# A minibinder for a PAS domain-containing protein from Allisonella

Target sequence: MPAALVICEANYQGRILFANQDAEQLYGCKDTSSPWMGKRWVDMIAPEEIPRVLAAIKTYRNRHGTKDMNGEYPGPRRPISLHLIKADGSRRKVNTLGRIVYNQHYGKIMFVLMFES

Starting binder sequence: FKTSAADAGLPISEQKKRAATLLIQAIPIVKEDVEDPRANLGKEVAARVVKDLDKMEADQKALLKEVLS

Backbone model:
């Protein structure tokens, strides 16, 4: 499974800052269309799953979004399963593993690894 | 190489530099997460992800070197 990586702002209206070629393939961007361009992460997943995903991100953000007292990031959580909405409107189940960090230009951002089982 | 709509008002070289820098920041952290047993990804999946991340990192470092030259 290729490493599909998405980076977005770590909030509800988080803009997608980067999506690599493998992430675009998961979205179904094999031609000139680019469904992530100008989008937020919430625009790319099944709407009925958004509340569950937001709850998971909020919990992760509260526990893992900053370094601990020793200057170390918290350990990862188990992957979160969700459905991407592909360019053709069909859905694709993926597992996601995310991490929130600080970036000097964008503030709190989330790195999201996506992979199929 | 793709840039974010958030950066659209910046010179192209700055957009590339920010994107490459962002990825170079992300990749070591994601590799640690993938290799952490608590992620429970399995040995085969984790090894393939790490290999792909290493290639992505090398590509972004090369791009950053070109942009800064």
């Amino acid at each position: 499974m290729p490493a599909a990586l998405v980076i977005c702002e770590a909030n509800y209206q988080g803009r997608i800052l980067f999506a690599n070629q493998d992430a675009e393939q998961l979205y179904g961007c094999k031609d000139t269309s680019s469904p992530w361009m100008g989008k937020r992460w919430v625009d790319m997943i099944a709407p009925e799953e958004i509340p569950r995903v937001l709850a998971a991100i909020k919990t992760y953000r509260n526990r893992h979004g900053t370094k601990d007292m020793n200057g170390e990031y918290p350990g990862p959580r188990r992957p979160i399963s969700l459905h991407l909405i592909k360019a053709d409107g069909s859905r694709r189940k993926v597992n996601t593993l995310g991490r929130i960090v600080y970036n000097q230009h964008y503030g709190k951002i989330m790195f999201v690894l996506m992979f199929e089982s | 190489f793709k840039t974010s709509a958030a950066d659209a008002g910046l010179p192209i070289s700055e957009q590339k530099k920010r994107a490459a820098t962002l990825l170079i920041q992300a990749i070591p952290i994601v590799k640690e997460d993938v290799e952490d047993p608590r992620a429970n990804l399995g040995k085969e999946v984790a090894a393939r992800v790490v290999k792909d991340l290493d290639k992505m990192e090398a590509d972004q470092k090369a791009l950053l070197k070109e942009v800064l030259s």

The site on this Allisonella PAS domain-containing protein lay mainly on β-strands, where nonpolar I7, L17, F18, F111 and L113 were accompanied by polar R99 and N103. The 69-residue binder met it with an N-terminal loop and two helices. Every structure and binding outcome here was computed, and none was measured.

Each mutant was made from the best design so far, called the parent, and compared with it. Replacements always refer to the binder.

## The N-terminal loop and the middle of helix 1

The first mutant combined L22M and L23F in helix 1 with R48F in helix 2. L22 had rested on target I7, L17 and Y106, and L23 on target F18, while R48 grazed target M1. Predicted affinity was far lower. No reliable binding position emerged, so the new contacts were unknown, though the leucines may have fitted this patch better than their replacements.

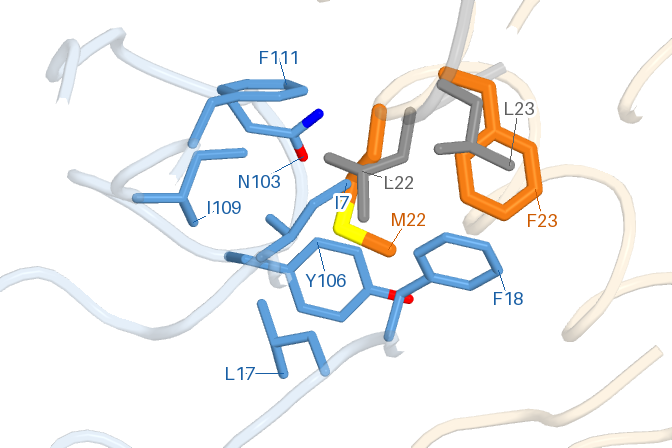
L22M and L23F are shown with old side chains in gray, new ones in orange, and target residues including I7, L17, F18 and Y106 in blue. Only one of the repeated predictions is pictured each time, with dashes for its possible hydrogen bonds; the text counts only contacts that most of the models share.

The loop replacements S4A, D7T and L41V came next. S4 had touched target L17, D7 had hydrogen-bonded to target Y106, and L41 had lain against target P79. Together they were predicted to diminish binding. A4 gained a backbone hydrogen bond with target L17 and V41 reached target F115, but T7 lost the bond to Y106 and binder L22 left L17. Those losses may have outweighed the gains.

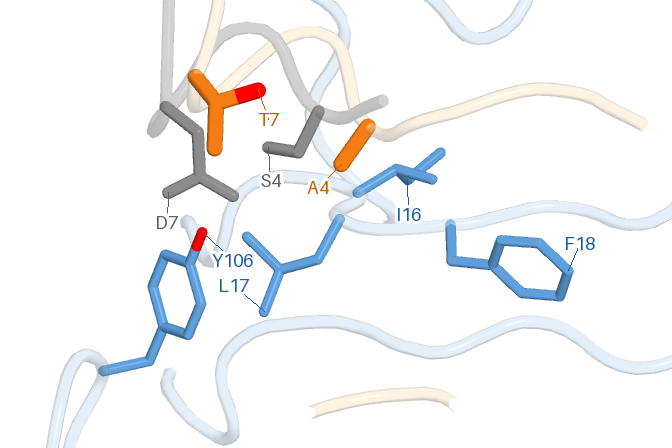
S4A and D7T appear with target I16, L17, F18 and Y106.

L22H and L23E changed the leucines on the target's I7 and F18 patch, while M56F changed a helix 2 residue that brushed target N20. Predicted affinity fell steeply, and the binder could not be placed with confidence. Burying polar or charged groups against a nonpolar surface is costly, which offered a likely reason, although M56F could have contributed.

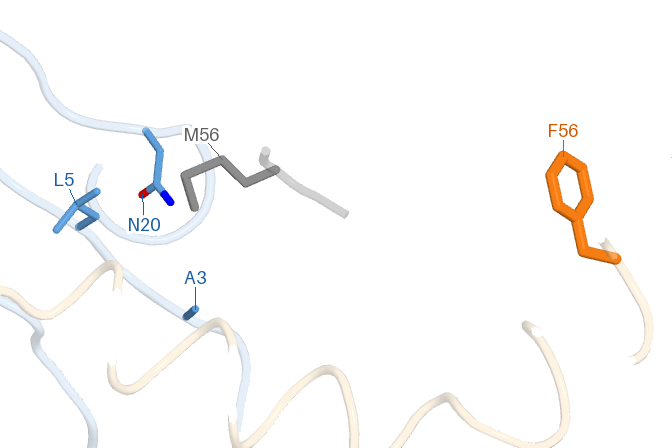
M56F is laid onto the parent's pose beside target A3, L5 and N20.

## Helix 1 along the target's strands

The next mutant carried T3S, D33F and D52E. In helix 1, D33 had formed a salt bridge with target R99; T3 only skimmed target M37, and D52 in helix 2 had no lasting contact. The set was predicted to boost binding, and this mutant became the parent. F33 spread across target L97, G98, R99, F111 and L113, while S3 and E52 had no stable partners. An aromatic ring suits the space above a glycine flanked by nonpolar side chains, so F33 was a plausible cause, though it was not tested alone.

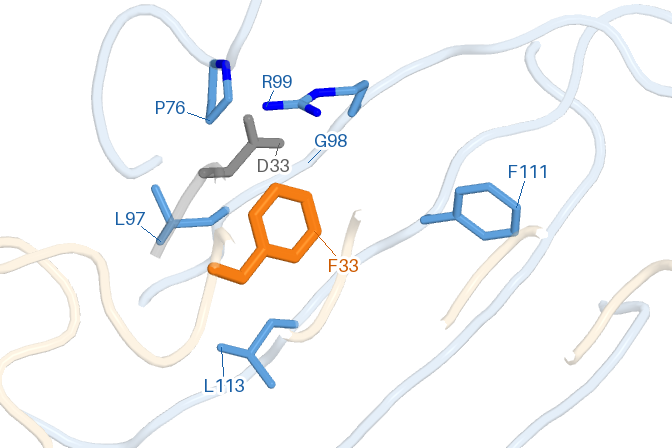
D33F is shown among target P76, L97, G98, R99, F111 and L113.

A26S and R38K both lay in helix 1. A26 had sat against target F111, and R38 had hydrogen-bonded to the backbone of target P76 and R77. Predicted affinity was much lower. The binder shifted, S26 only grazed target I109, and K38 held no steady contact. A hydroxyl may have been unwelcome against F111, and lysine probably could not reproduce arginine's spread of hydrogen bonds.

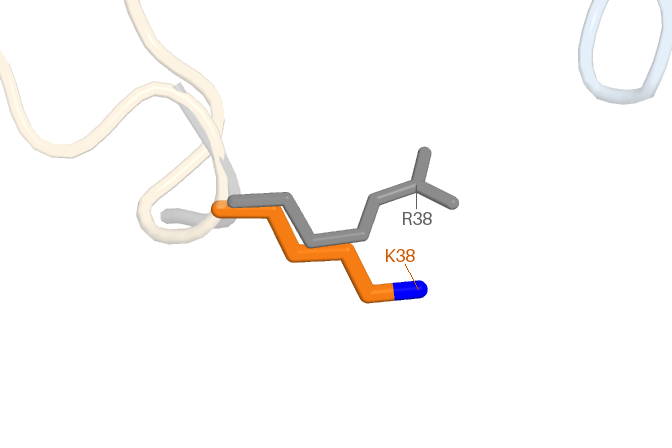
R38K is shown with the parent laid onto the new pose and no target residue near enough to draw.

I29L, E32F and F33Y altered residues clustered around target R99. I29 had touched target R99 and F111, E32 had paired with R99's charge, and F33 had covered the patch around target G98. The combination was predicted to diminish binding greatly. In a shifted pose, L29 made only glancing contacts, F32 had no regular partner, and Y33 moved toward target P76 and R77. Losing the salt bridge along with packing on the strands probably explained the drop.

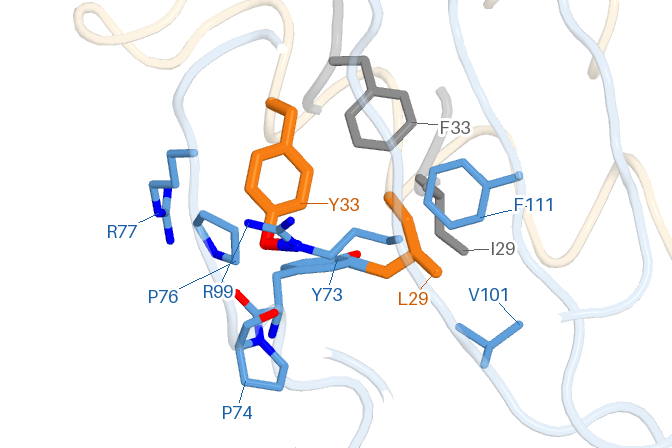
F33Y and I29L appear with target residues including Y73, P76, R77, R99 and F111.

Another mutant joined I29V and V34R with V45S in helix 2. I29 had rested on target R99 and F111, V34 had brushed target L113, and V45 had no persistent contact. Predicted affinity was lower. V29 kept its partners and added target Y73, R34 found none, and S45 bonded to the backbone of target P2. These contacts did not readily explain the decline.

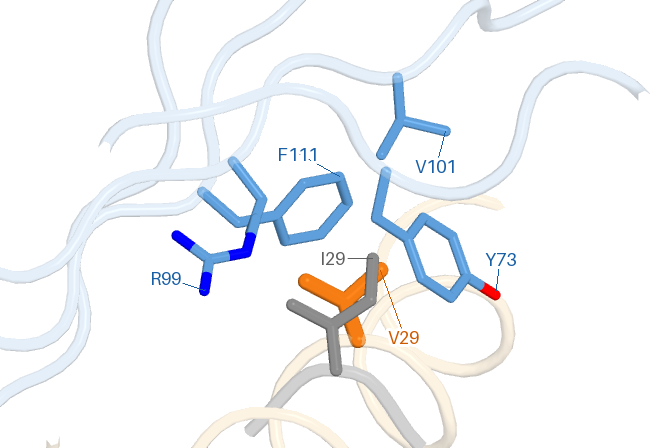
I29V is shown with target Y73, R99, V101 and F111.

R18Q and I29Q put glutamines where R18 had hydrogen-bonded to target H105 and I29 had met target R99 and F111. A large loss of binding was predicted. The binder moved, leaving Q18 against target Y106 and Q29 against target V101. A polar amide was probably a poor substitute for isoleucine beside F111, and losing the H105 bond may have added to the cost.

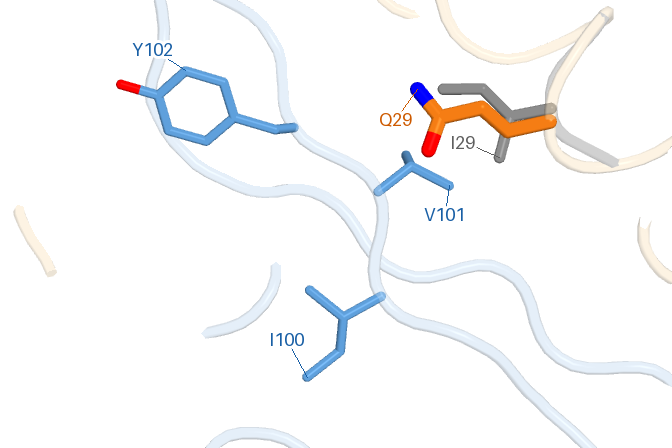
I29Q appears near target I100, V101 and Y102, with the parent laid onto the new pose.

## The N-terminal loop and the ends of helix 1

K2I and A6P in the loop were paired with P37V in helix 1. K2 had formed a salt bridge with target E24 and a hydrogen bond to the backbone of target A19. A6 had lightly touched target R15, L17 and Y106, and P37 had no steady partner. Predicted affinity was higher, and all three replacements passed into the new parent.

The pose shifted, with P6 settling on target R15 and L17 and binder T21 bonding to target N103, while I2 and V37 made only faint contacts. Proline may have stiffened the loop, and its removal may have steadied the helix, but the effects could not be separated.

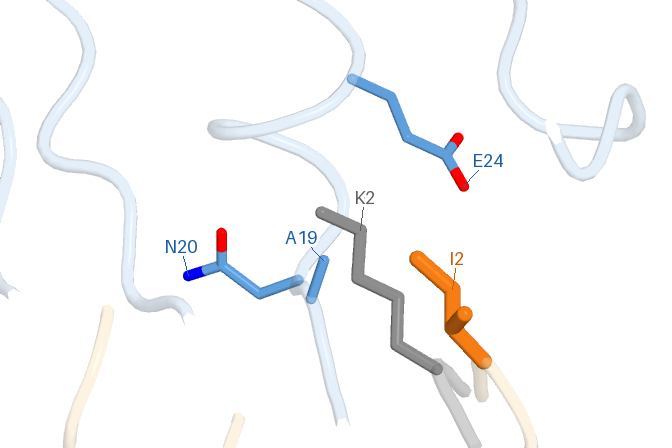
K2I appears near target A19, N20 and E24, with the previous parent laid onto the new pose.

S4P and Q60I changed a loop serine lying on target L17 and a helix 2 glutamine that skimmed target L5. The pair was predicted to diminish binding sharply. Neither new residue held a contact, and the shifted binder lost its T21 bond to target N103 and its E32 salt bridge to target R99. Proline at position 4 may have forced an unsuitable loop shape.

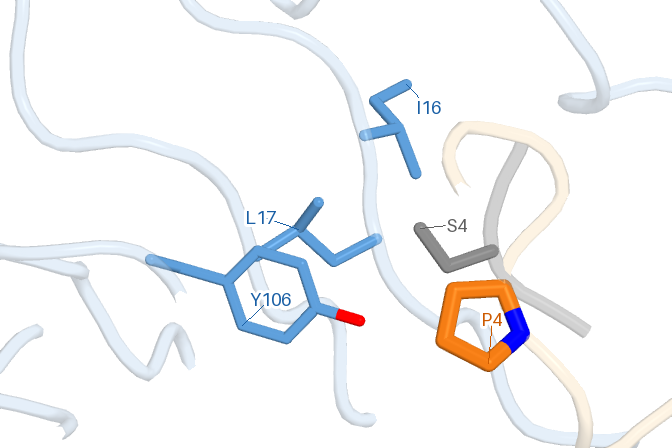
S4P is shown with target I16, L17 and Y106.

A5G, R18S and P28N followed. A5 had leaned on target M37 and R18 on target H105 and Y106, while P28 had no regular contact. Predicted affinity dropped far below the parent's. G5 barely reached M37, S18 hydrogen-bonded to H105 and still touched Y106, and N28 found no partner. A looser loop and a shorter side chain at position 18 were possible causes.

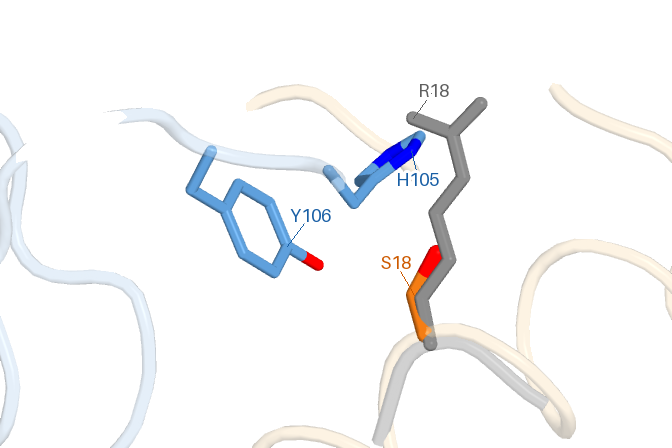
R18S appears beside target H105 and Y106.

I29V returned alongside N40T and E52D. I29 had touched target Y73, R99, V101 and F111, and N40 had bonded to the backbone of target R77. E52 had rested on target M1, near the like charge of target D22. Predicted affinity was lower. The binder adopted a different pose, with V29 retaining V101 and F111, T40 touching target L97, and D52 bonding to target N20. Both mutants containing V29 had lost ground, suggesting a preference for isoleucine without isolating it.

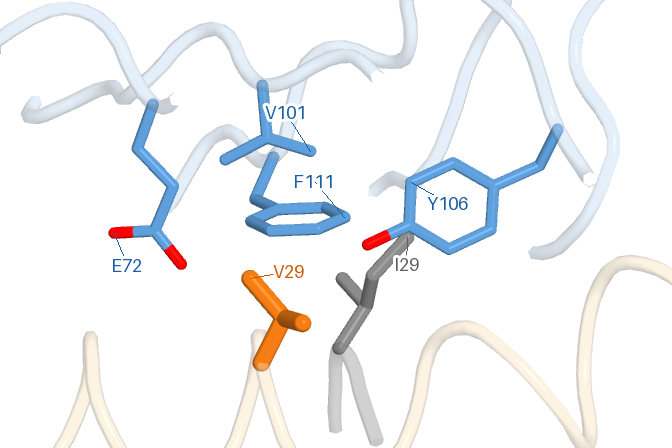
I29V appears with target E72, V101, Y106 and F111, with the parent laid onto the new pose.

## Helix 2 and the adjoining face of helix 1

L53P and M56K altered helix 2, where L53 had lain on target L113 and M56 on target A3 and L5. They were predicted to diminish binding. P53 lost contact, and K56 only brushed target N20 and Q21. Proline probably disturbed the helix, while charged lysine was a poor match for methionine's nonpolar patch.

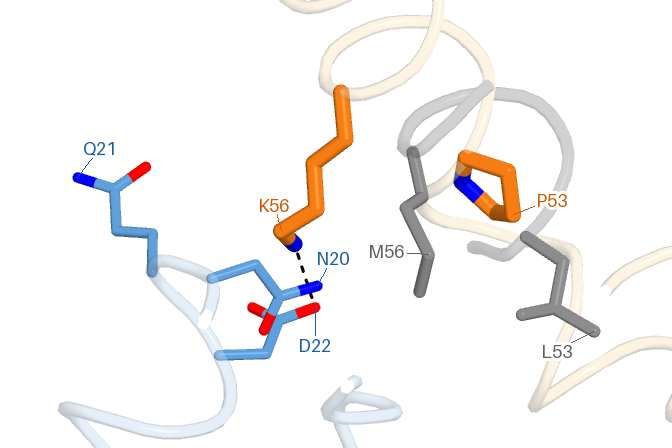
M56K and L53P appear with target N20, Q21 and D22, with the parent laid onto the new pose.

S3T and F33W replaced a serine that grazed target L17 and M37 and the phenylalanine over target G98 and its neighbors. Predicted affinity declined. W33 kept most of the old partners but lost target F111, and as the binder shifted, its T21 parted from target N103. The larger ring may have pushed helix 1 out of position.

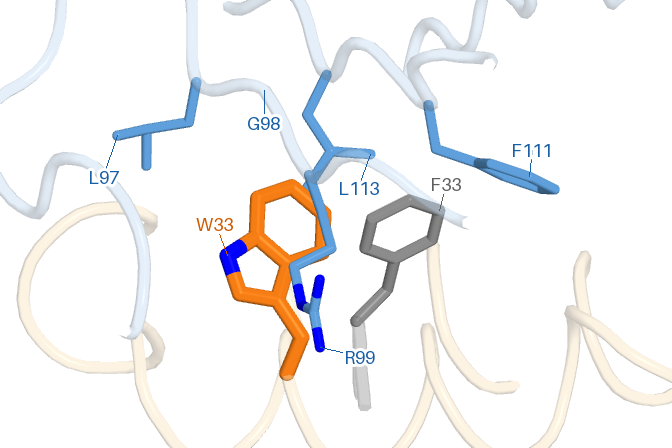
F33W is shown among target L97, G98, R99, F111 and L113, with the parent laid onto the new pose.

K43P was then combined with Q60I in helix 2. K43 had no lasting contact, and Q60 just reached target L5. This mutant was predicted to boost binding greatly and became the parent. The contacts did not explain why, since P43 had no partner and I60 still only grazed L5. Proline often suits the first turn of a helix and may have stabilized the fold here. The result also suggested that the earlier loss with Q60I had depended on S4P.

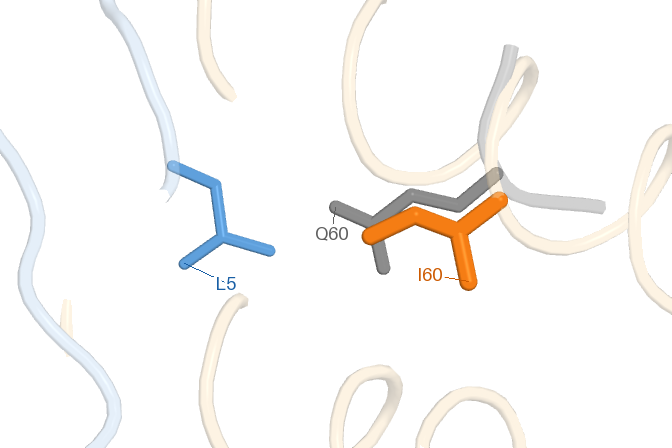
Q60I is shown beside target L5.

R18Y and V49W introduced aromatic rings where R18 had touched target H105 and Y106 and V49 had touched target F115. Predicted affinity was far lower. Y18 kept the same partners and W49 added target M1, but binder T21 lost its packing on target H105, and binder D36 left target P76 and L97. The extra bulk may have unsettled packing elsewhere.

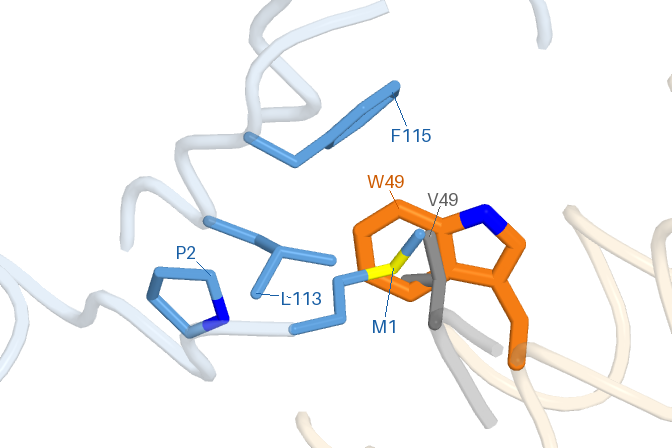
V49W appears with target M1, P2, L113 and F115.

T21Q, A26F and N40Y enlarged side chains along helix 1. T21 had bonded to target N103, A26 had faced target F111, and N40 had bonded to the backbone of target R77. The replacements were predicted to diminish binding severely. F26 and Y40 both gained contacts, but Q21 held none, and the shift pulled binder S4, P6 and R18 off target L17, R15 and H105, respectively. Larger side chains had probably displaced the binder as a whole.

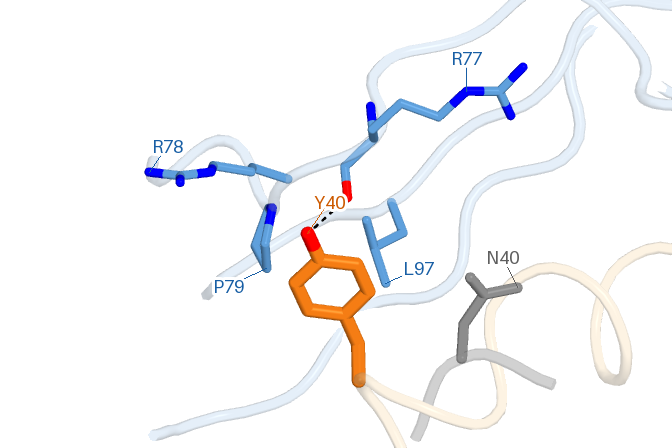
N40Y appears with target R77, R78, P79 and L97, with the parent laid onto the new pose.

E32D, V49D and L63R changed the salt-bridge partner of target R99 and the helix 2 residues resting on target F115 and F18, respectively. Predicted affinity was lower. D32 scarcely reached R99, D49 hydrogen-bonded to target S117, and R63 had no stable contact. Aspartate seemed too short at position 32, and the new charges likely cost nonpolar packing.

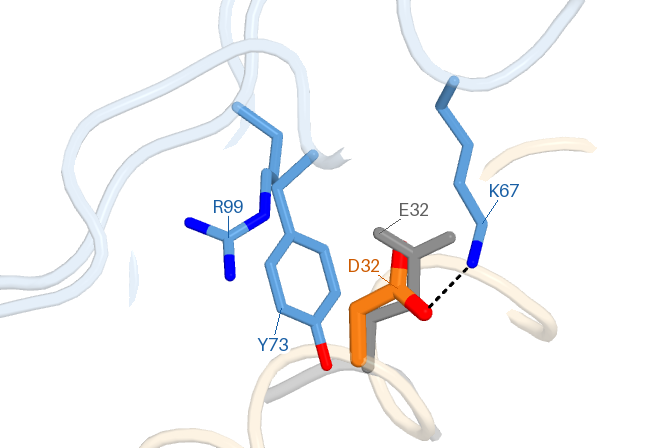
E32D is shown with target K67, Y73 and R99.

## The whole interface

The best design carried K2I, T3S, A6P, D33F, P37V, K43P, D52E and Q60I, and its predicted affinity was far higher than the starting binder's.

Final binder sequence: FISSAPDAGLPISEQKKRAATLLIQAIPIVKEFVEDVRANLGPEVAARVVKELDKMEADIKALLKEVLS

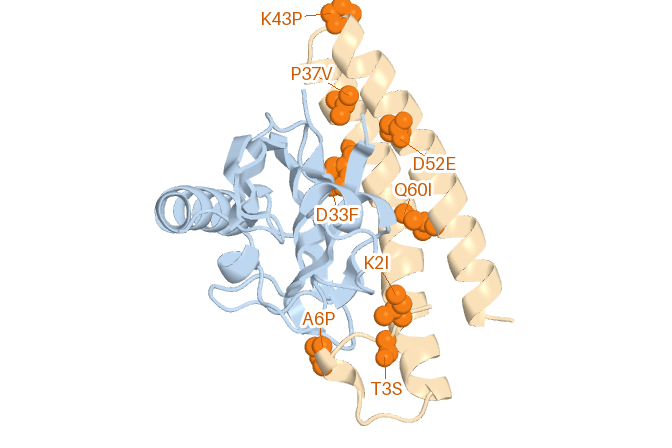
The final complex shows the target in pale blue and the binder in pale orange, with side chains that differ from the start as orange spheres.

The predictions favored a closely fitted nonpolar face on helix 1: leucines at 22 and 23 against target I7 and F18, small A26 and branched I29 against target F111, and F33 over target G98. Binder V49, L53, M56 and L63 extended that face onto target F115, L113, L5 and F18.

Around it, the favored designs kept polar side chains of suitable reach. Binder D7 bonded to target Y106, R18 lay along target H105, T21 and Q25 bonded to target N103, E32 and D36 paired with target R99, and N40 held the backbone of target R77. Proline accompanied predicted gains at binder positions 6 and 43, but losses at 4 and 53.

Because replacements came in groups, these preferences remained inferences. Overall, the predictions argued against polar or charged groups on the nonpolar face, shorter side chains at binder positions 18 and 32, and extra bulk at 26, 33 or 49, even when it added local contacts.